# Side-chain changes in a nanobody modelled against a RelE/ParE family toxin

The target was a Parcubacteria group protein from the RelE/ParE family of type II toxin-antitoxin systems. The site covered a face of β-strands, the adjoining loops and the start of a helix.

Target sequence: MYTIKIHQAVKKTLLKYPIQVRRDFEKVVEAFRQNPFTPYIKIKKLEKPLIGYRYKMHPYRIAYTVNTETKTVYIYDFFHRGRGYR

Starting nanobody: QVQLVETGGGLVQAGGSLRLSCAASGNIFYINVMGWFRQAPGKQRELVAAIDIINNTDYADSVKGRFTISRDNTKGSVYLQMNSLKPEDTAVYYCAAREGLLSRGGRTYWGRGTQVTVSS

Modelled complex:
Amino acid sequence: MYTIKIHQAVKKTLLKYPIQVRRDFEKVVEAFRQNPFTPYIKIKKLEKPLIGYRYKMHPYRIAYTVNTETKTVYIYDFFHRGRGYR
Amino acid sequence: QVQLVETGGGLVQAGGSLRLSCAASGNIFYINVMGWFRQAPGKQRELVAAIDIINNTDYADSVKGRFTISRDNTKGSVYLQMNSLKPEDTAVYYCAAREGLLSRGGRTYWGRGTQVTVSS
């Protein structure tokens, strides 16, 4: 059971998308509360110096980091694959 | 823009300790990872330690167990406690801050560096 923290820039970005995108994002957040490492096939590790992962929520990506000691997930980016900004 | 100012470098005997500080100013809203790199003369700049906004850390193998990175998110500051220093740790130490904006490539900001010299 993980505590989910979300960067304000991600929250602002989600307000610019149709409500169904936000609902899909919220489903991912709920899944992360239980286990932020599954399903494995949707997750790739970020390259240094960044720490964390990106999750495939097609056609979008969610960038996040996880501290397993404190049971915390921090979501710090949300973007459309194939565009530099949405 | 983000500006980084390092303090705490100097000359120390082998086996001694130093504490580096880095103060970040400007628009730190997007900064996710902060850390320390070092560069000795004739060598490439290498990662020493990094810490993200929720305190995940990454250390170079050569400093594990001797160096500790920490972060004060309210001040935008990062610290490096360096214990059991060796002459091989002699380098210019640079503070770095990395944006978490994958969608736009994210910028890395660098301080001017602070000299650490460890004498035998």
């Amino acid at each position: 059971m993980y505590t989910i923290k979300i960067h304000q820039a991600v929250k602002k970005t989600l307000l610019k998308y149709p409500i169904q995108v936000r609902r899909d994002f919220e489903k991912v957040v709920e899944a992360f509360r239980q286990n932020p490492f599954t399903p494995y096939i949707k997750i790739k590790k970020l390259e240094k110096p960044l720490i964390g992962y990106r999750y495939k929520m097609h056609p979008y990506r969610i960038a996040y980091t996880v501290n397993t000691e404190t049971k915390t997930v921090y979501i710090y980016d949300f973007f459309h694959r194939g565009r530099g900004y949405r | 823009q983000v500006q980084l100012v390092e303090t705490g470098g100097g000359l120390v005997q082998a086996g001694g300790s130093l504490r580096l500080s880095c103060a970040a100013s400007g628009n730190i809203f997007y900064i996710n990872v902060m850390g320390w790199f070092r560069q000795a003369p004739g060598k490439q700049r290498e990662l020493v330690a990094a810490i993200d906004i929720i305190n995940n850390t990454d250390y170079a193998d050569s400093v594990k167990g001797r160096f500790t990175i920490s972060r004060d998110n309210t001040k935008g500051s990062v610290y490096l406690q360096m214990n059991s220093l060796k002459p091989e740790d002699t380098a210019v130490y640079y503070c770095a801050a990395r944006e978490g904006l994958l969608s736009r490539g994210g910028r890395t900001y660098w301080g001017r560096g602070t000299q650490v010299t460890v004498s035998s």

All structures and outcomes here were model predictions, and none was tested at the bench. Residues are numbered sequentially along each chain, not by an antibody scheme.

In the starting model, CDR1 lay against target His7, Gln8, Ala9, Leu50 and Tyr76. CDR2 covered target Ile51, Thr65 to Asn67, Thr72 and Tyr74, and formed a salt bridge with Lys48. CDR3 reached target Leu46, Pro49, Leu50, Ala63, Asp77 and Phe79. Each mutant was built on the best design so far, called the baseline, and compared with it.

## 1. Gly100→Ala

The Gly100→Ala mutant was predicted to bind far worse than the baseline. In CDR3, glycine had only grazed target Leu50, Tyr76 and Asp77, and alanine grazed the latter two. The nanobody shifted, forming some new contacts but pulling its Val33 off target Leu50 and its Ile54 off target Thr65. The loop may have depended on glycine's backbone freedom.

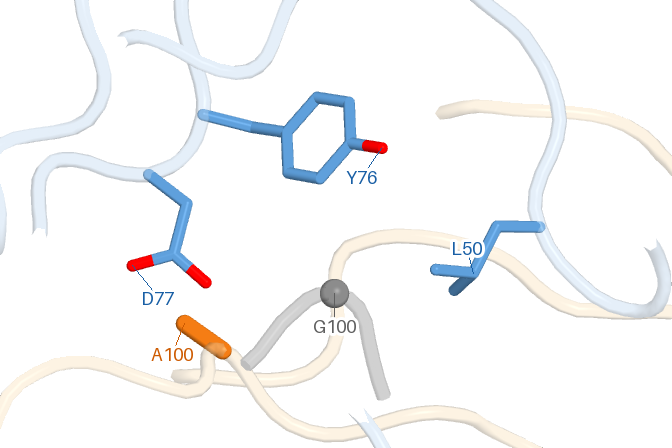
Gly100→Ala beside target Leu50, Tyr76 and Asp77, with the old side chain gray, the new one orange and target residues blue. In every panel, a dashed line is a polar contact in that particular model; the text follows the consensus of the predictions, so the two can differ.

## 2. Ile54→Leu/Asn56→Asp/Leu102→Gly

Introducing Ile54→Leu/Asn56→Asp/Leu102→Gly lowered predicted binding sharply, and no reliable binding mode emerged. Binder Ile54 had covered target Thr65 to Asn67, Thr72 and Tyr74, while binder Asn56 had hydrogen-bonded to target Thr65 and the Val66 backbone. Binder Leu102 had rested on target Leu46, Leu50, Ala63 and Phe79. Glycine removed that side chain and aspartate lacked asparagine's donor group, but their effects could not be separated.

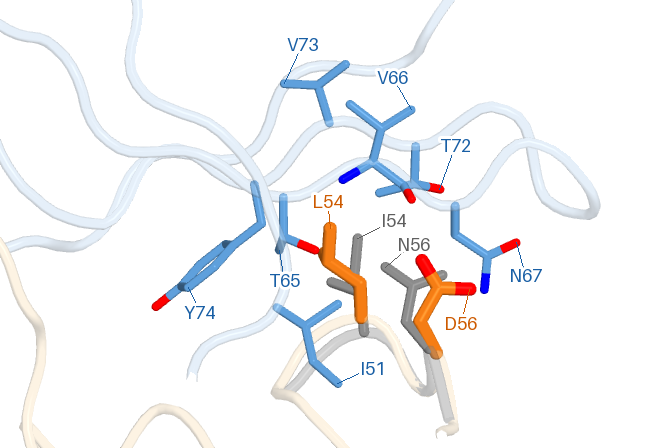
Ile54→Leu and Asn56→Asp, laid onto the baseline pose near target Ile51, Thr65, Asn67 and Tyr74.

## 3. Phe29→Asp/Arg98→Lys/Glu99→Asp

Phe29→Asp/Arg98→Lys/Glu99→Asp appeared to impair modelled binding. The CDR1 phenylalanine had packed against target His7, Gln8 and Ala9, with a backbone hydrogen bond to His7, whereas aspartate only brushed His7. In CDR3, Lys98 kept arginine's contacts with target Pro49 and Leu50, and position 99 lost a faint one. The missing ring was a plausible cause, though it was not isolated.

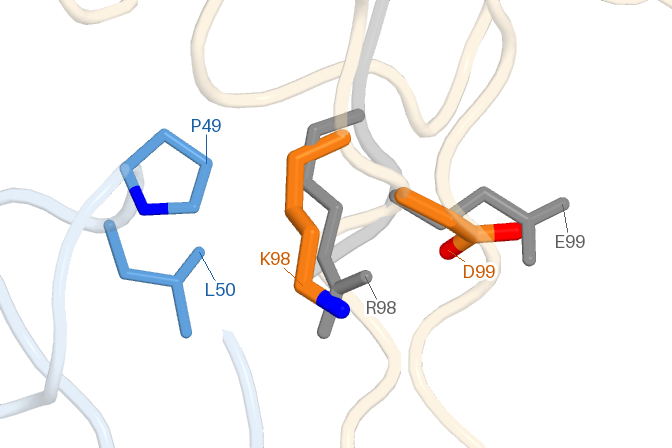
Arg98→Lys and Glu99→Asp near target Pro49 and Leu50.

## 4. Phe29→Thr/Arg98→Ser/Gly100→Thr

Phe29→Thr/Arg98→Ser/Gly100→Thr was flagged as probably much looser than the baseline, with no dependable placement on the target. Short polar groups replaced the ring beside target His7 and the long chain across target Pro49 and Leu50. A branched residue also replaced the CDR3 glycine. Any of these could have contributed.

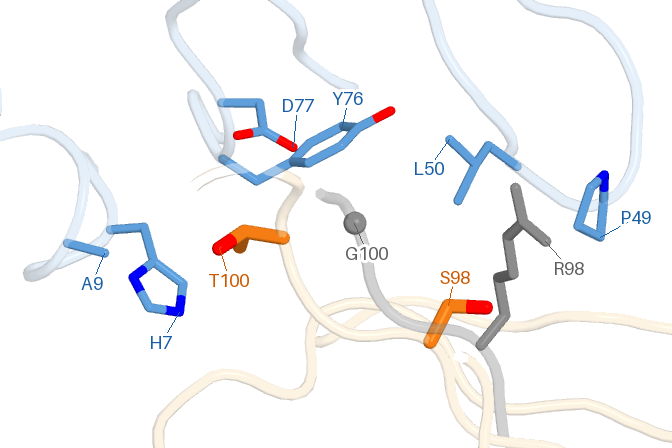
Gly100→Thr and Arg98→Ser with target Pro49, Leu50, Tyr76 and Asp77.

## 5. Asn32→Asp

Predicted binding of the Asn32→Asp mutant was judged far worse. Both versions of this CDR1 residue packed on target Tyr76, but binder Leu102 lost target Leu46 and Leu50, despite small gains elsewhere. Aspartate is nearly the same size as asparagine, so the likely cost was placing a negative charge against an aromatic, partly shielded surface.

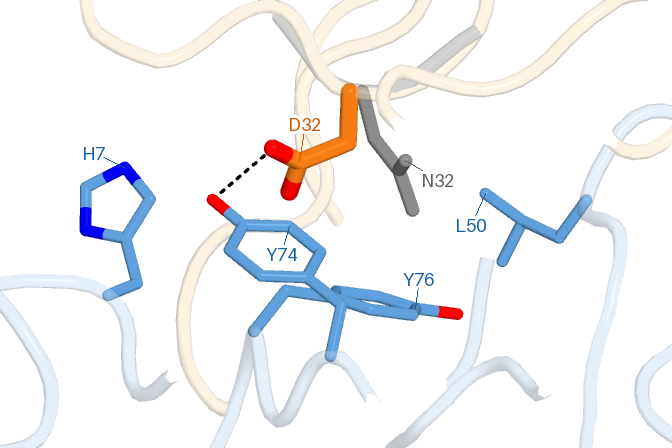
Asn32→Asp among target His7, Leu50, Tyr74 and Tyr76.

## 6. Phe29→Leu/Tyr30→Phe/Asp58→Glu

Introducing Phe29→Leu/Tyr30→Phe/Asp58→Glu greatly reduced expected binding. Binder Leu29 kept the backbone bond to target His7 but none of the ring's packing, and binder Phe30 held target His7 but lost Ala9. In CDR2, Glu58 lay against target Ile51 instead of pairing with target Lys48. Chemically mild swaps had thus thinned two separate parts of the interface.

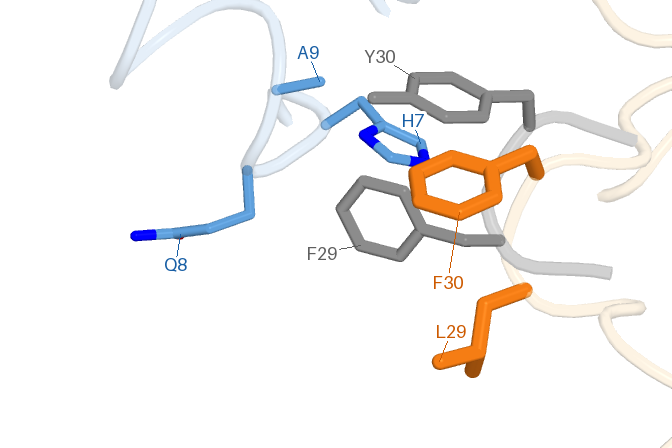
Phe29→Leu and Tyr30→Phe beside target His7, Gln8 and Ala9.

## 7. Ile53→Leu/Asn55→Trp/Arg98→Ser

Ile53→Leu/Asn55→Trp/Arg98→Ser appeared to weaken predicted binding severely, leaving the complex uncertain. In CDR2, Ile53 had packed on target Tyr74 and Asn55 had skimmed target Asn67. Serine at 98, also present in mutant 4, was probably too short to span target Pro49 and Leu50, but the bulky tryptophan could equally have been responsible.

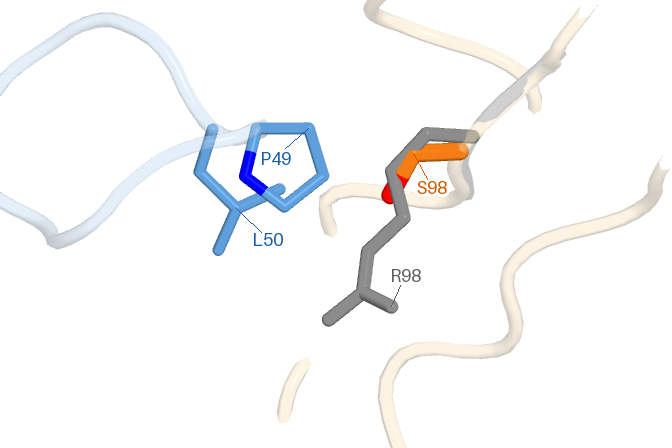
Arg98→Ser near target Pro49 and Leu50.

## 8. Asn32→Trp

Asn32→Trp was flagged as likely to bind much more loosely. Tryptophan kept target Tyr76 and reached target Leu46 and Ala63, while binder Leu102 lost Leu46, Ala63 and Leu50. The indole seemed to compete with CDR3 for the same hydrophobic patch, gaining contacts at its neighbour's expense.

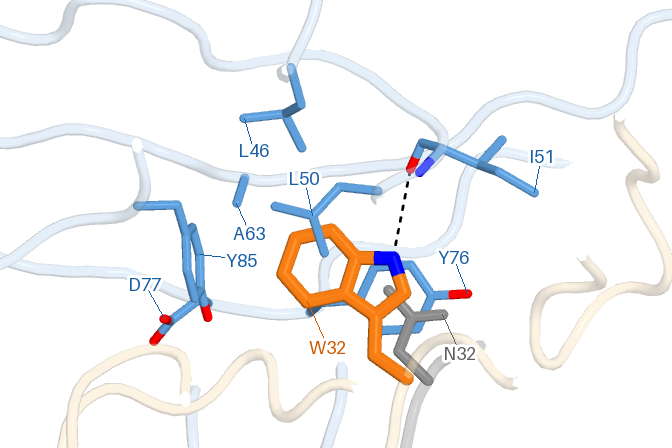
Asn32→Trp among target Leu46, Leu50, Ala63 and Tyr76.

## 9. Asn32→Ile/Leu101→His/Ser103→Gln

The Asn32→Ile/Leu101→His/Ser103→Gln mutant was predicted to bind better and became the baseline. Binder Ile32 offered target Tyr76 a compact nonpolar surface, and binder His101, like leucine, only grazed target Asp77. In CDR3, Gln103 kept the backbone bond to target Asp77 and the packing on Phe79, and extended to target Arg83. Binder Tyr30 and Leu102 lost target His7 and Leu50, respectively. Positions 32 and 103 were plausible sources of the gain, but neither change was tried alone.

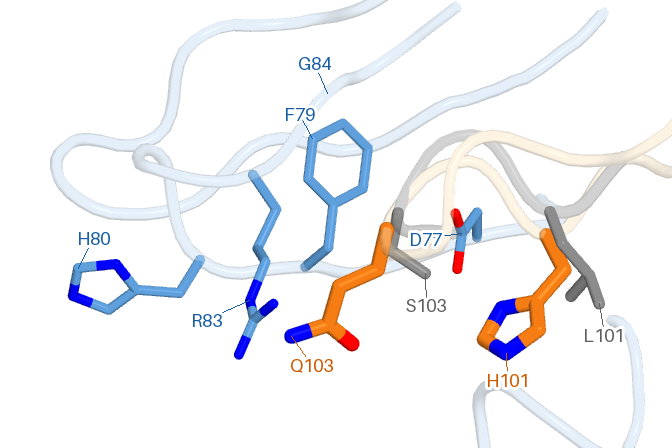
Ser103→Gln and Leu101→His near target Asp77, Phe79, His80 and Arg83.

## 10. Ile32→Trp

Introducing Ile32→Trp lowered predicted binding steeply. This time the indole packed on target Thr65, Tyr74 and Tyr76 and hydrogen-bonded to Tyr76 and the Ile51 backbone, while binder Phe29 lost target Gln8. These mostly added contacts did not explain the drop. Together with mutant 8, the result suggested that tryptophan was too bulky here.

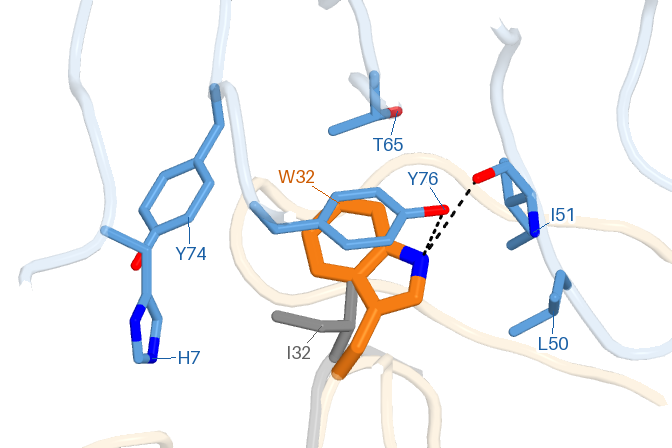
Ile32→Trp among target Ile51, Thr65, Tyr74 and Tyr76.

## 11. Ile53→Tyr/Asn56→Ser/Leu102→Pro

Ile53→Tyr/Asn56→Ser/Leu102→Pro appeared to damage modelled binding heavily, and no trustworthy complex was obtained. Tyrosine added bulk beside target Tyr74, and serine shortened the side chain that had bonded to target Thr65 and Val66. Proline, rigid and lacking a backbone NH, may have disrupted position 102's bond to target Asp77 and its hydrophobic packing.

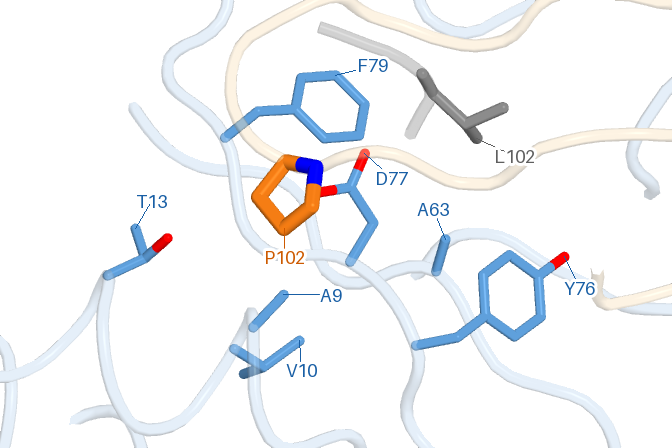
Leu102→Pro, laid onto the baseline pose near target Ala63, Tyr76, Asp77 and Phe79.

## 12. Ala50→Ile

Ala50→Ile was flagged as probably tighter and was carried forward in the baseline. The CDR2 alanine had scarcely reached target Pro49 and Ile51, whereas isoleucine packed against both. Binder Leu102 also regained target Leu50 and met target Arg54. The larger aliphatic group likely filled a gap against this nonpolar loop.

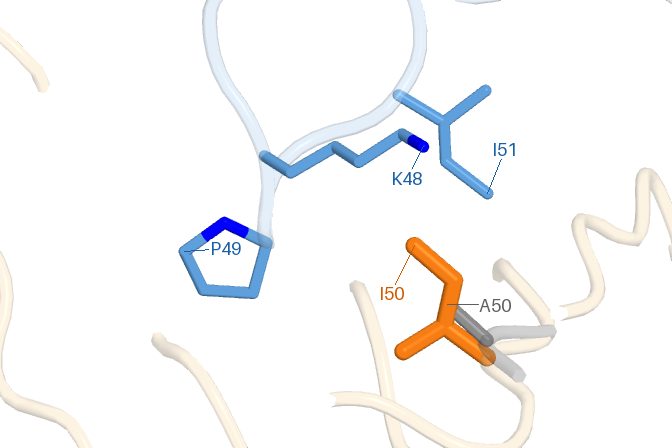
Ala50→Ile beside target Lys48, Pro49 and Ile51.

## 13. Ile53→Val

The Ile53→Val mutant was judged about equal to the baseline in predicted binding and was not adopted. Valine still packed on target Tyr74, so isoleucine's extra carbon seemed dispensable.

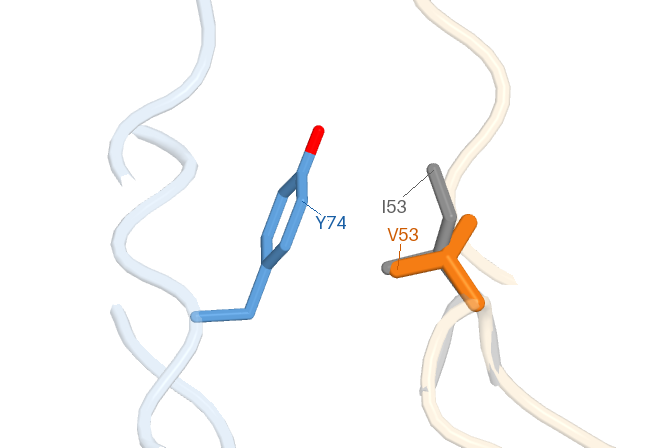
Ile53→Val beside target Tyr74.

## 14. Glu99→Asn

Introducing Glu99→Asn left expected binding essentially intact, and the baseline stood. Both residues only brushed target Leu50, suggesting that this CDR3 charge mattered little. Binder Tyr30 regained target His7 without evident benefit.

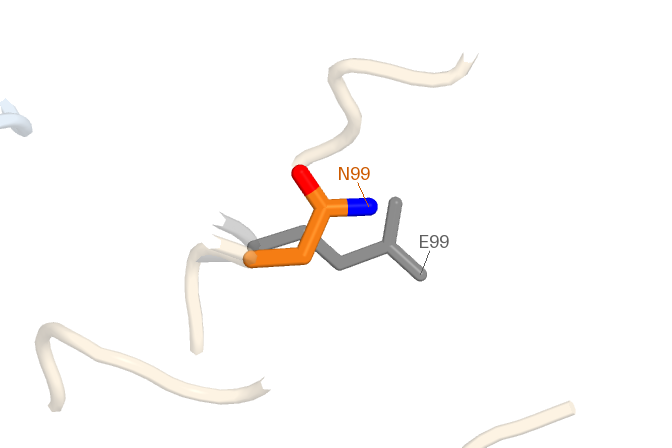
Glu99→Asn, with no target residue close enough to be drawn.

## 15. Asp52→Pro

Asp52→Pro appeared to impair predicted binding drastically, with no credible docking arrangement. Aspartate had packed on target Ile51 and Thr65 and hydrogen-bonded to Thr65. Proline's side chain could not make that bond, and its ring may also have distorted CDR2.

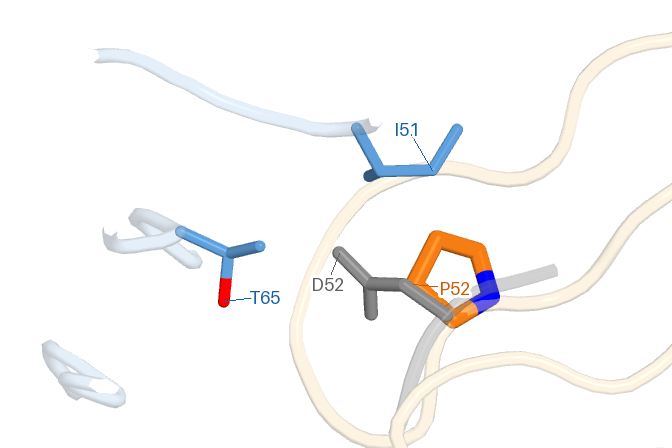
Asp52→Pro near target Ile51 and Thr65.

## 16. Ile54→Met/Arg98→Lys/Leu102→Met

Ile54→Met/Arg98→Lys/Leu102→Met was flagged as probably looser. Binder Met54 and Lys98 reproduced their predecessors' contacts, although binder Asn56 stopped packing on target Asn67. Binder Met102 kept the backbone bond to target Asp77 but lost the packing on target Leu46, Leu50, Arg54, Ala63 and Phe79. This hinted that the patch preferred leucine's branched shape, though the other changes may have contributed.

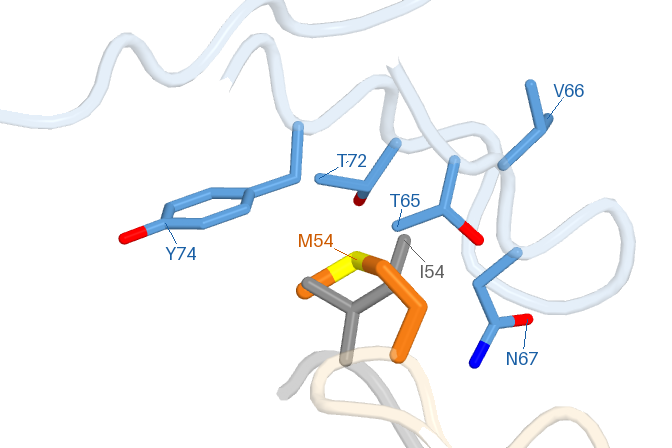
Ile54→Met against target Thr65, Val66, Asn67, Thr72 and Tyr74.

## 17. Arg98→Tyr/Gly100→Arg/Thr108→Trp

Modelled binding of the Arg98→Tyr/Gly100→Arg/Thr108→Trp mutant was judged worse. Binder Arg100 gained packing on target Tyr76 and a salt bridge with Asp77. Binder Tyr98 kept target Leu50 but lost Pro49, while Trp108 covered both. However, the nanobody moved, and its Phe29, Val33 and Leu102 lost target Ala9, Leu50 and Leu46, respectively. The new contacts apparently did not repay that displacement.

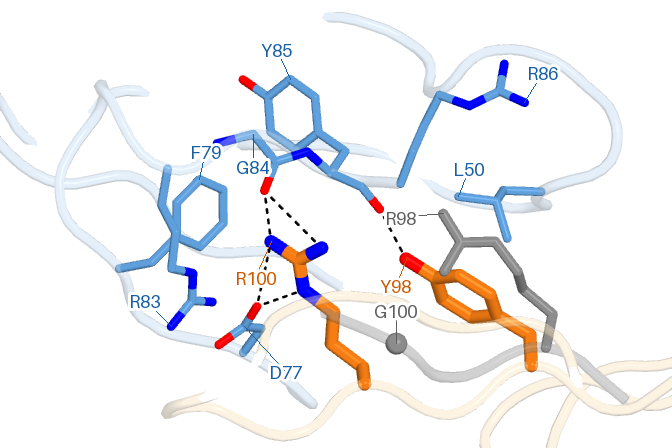
Gly100→Arg and Arg98→Tyr near target Leu50, Asp77 and Phe79.

## 18. Ile53→Trp

Introducing Ile53→Trp lowered predicted binding. Tryptophan still packed on target Tyr74, so the contacts gave no explanation. Since valine had been tolerated, excess bulk in this CDR2 position was a reasonable inference.

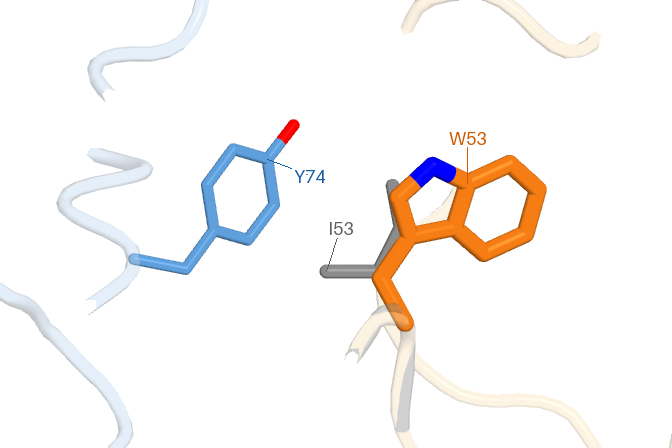
Ile53→Trp beside target Tyr74.

## 19. Thr108→Ser

Thr108→Ser appeared to have little effect on predicted binding and was not kept. This CDR3 threonine had only skimmed target Pro49, and serine made no lasting contact, consistent with a peripheral position.

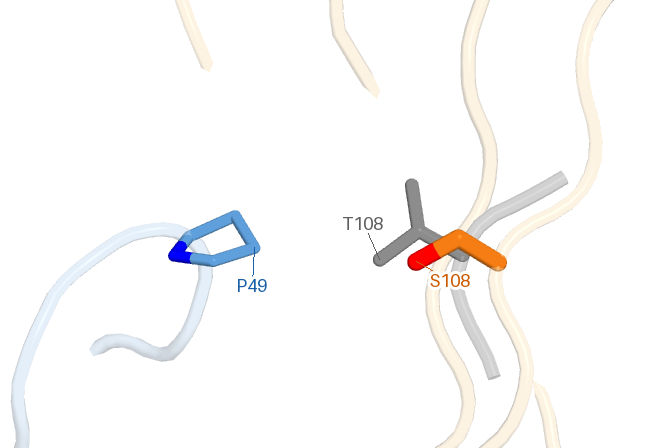
Thr108→Ser near target Pro49.

## The resulting design

The best design was mutant 12, carrying Asn32→Ile/Ala50→Ile/Leu101→His/Ser103→Gln. It was predicted to bind far better than the starting nanobody, with a confidently modelled interface. In that model, binder Gln103 packed on target Phe79 and bonded to the His80 backbone, and framework Leu47 rested on target Lys48.

Final nanobody: QVQLVETGGGLVQAGGSLRLSCAASGNIFYIIVMGWFRQAPGKQRELVAIIDIINNTDYADSVKGRFTISRDNTKGSVYLQMNSLKPEDTAVYYCAAREGHLQRGGRTYWGRGTQVTVSS

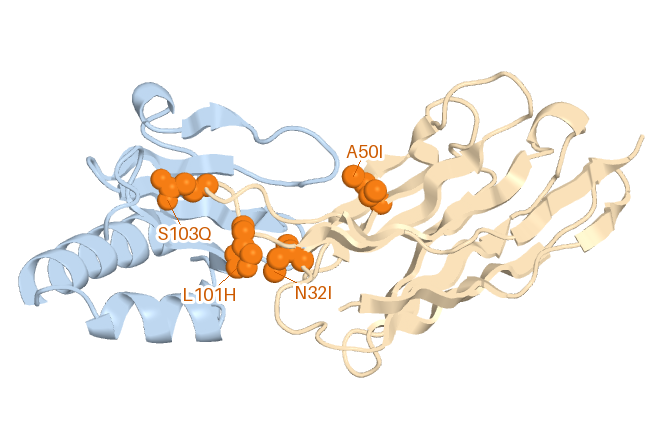
The whole final complex, with the target pale blue, the binder pale orange and side chains that differ from the start as orange spheres.

## What the predictions favored

The predictions favored moderately sized aliphatic side chains on the binder: isoleucine at 50 against target Pro49 and Ile51, and isoleucine or valine at 53 against target Tyr74. Single changes also supported keeping Gly100, and Asp52 with its bond to target Thr65.

Other preferences rested on contacts and combined changes. Binder Ile32 suited target Tyr76, Ile54 the strands around target Thr65 and Tyr74, and Leu102 the patch around target Leu46, Ala63 and Phe79. The binder's Phe29 ring covered target His7 to Ala9, and its long Arg98 lay across target Pro49 and Leu50. Polar binder residues completed the interface, with Asn56 at target Thr65 and Val66, Asp58 at target Lys48, and Gln103 at target His80. Binder positions 99 and 108 tolerated the small polar replacements tried.

The models disfavored aspartate at binder position 32, tryptophan at 32 or 53, proline at 52 and even alanine at 100. Added contacts did not guarantee better predicted binding, particularly when they came at the expense of existing packing.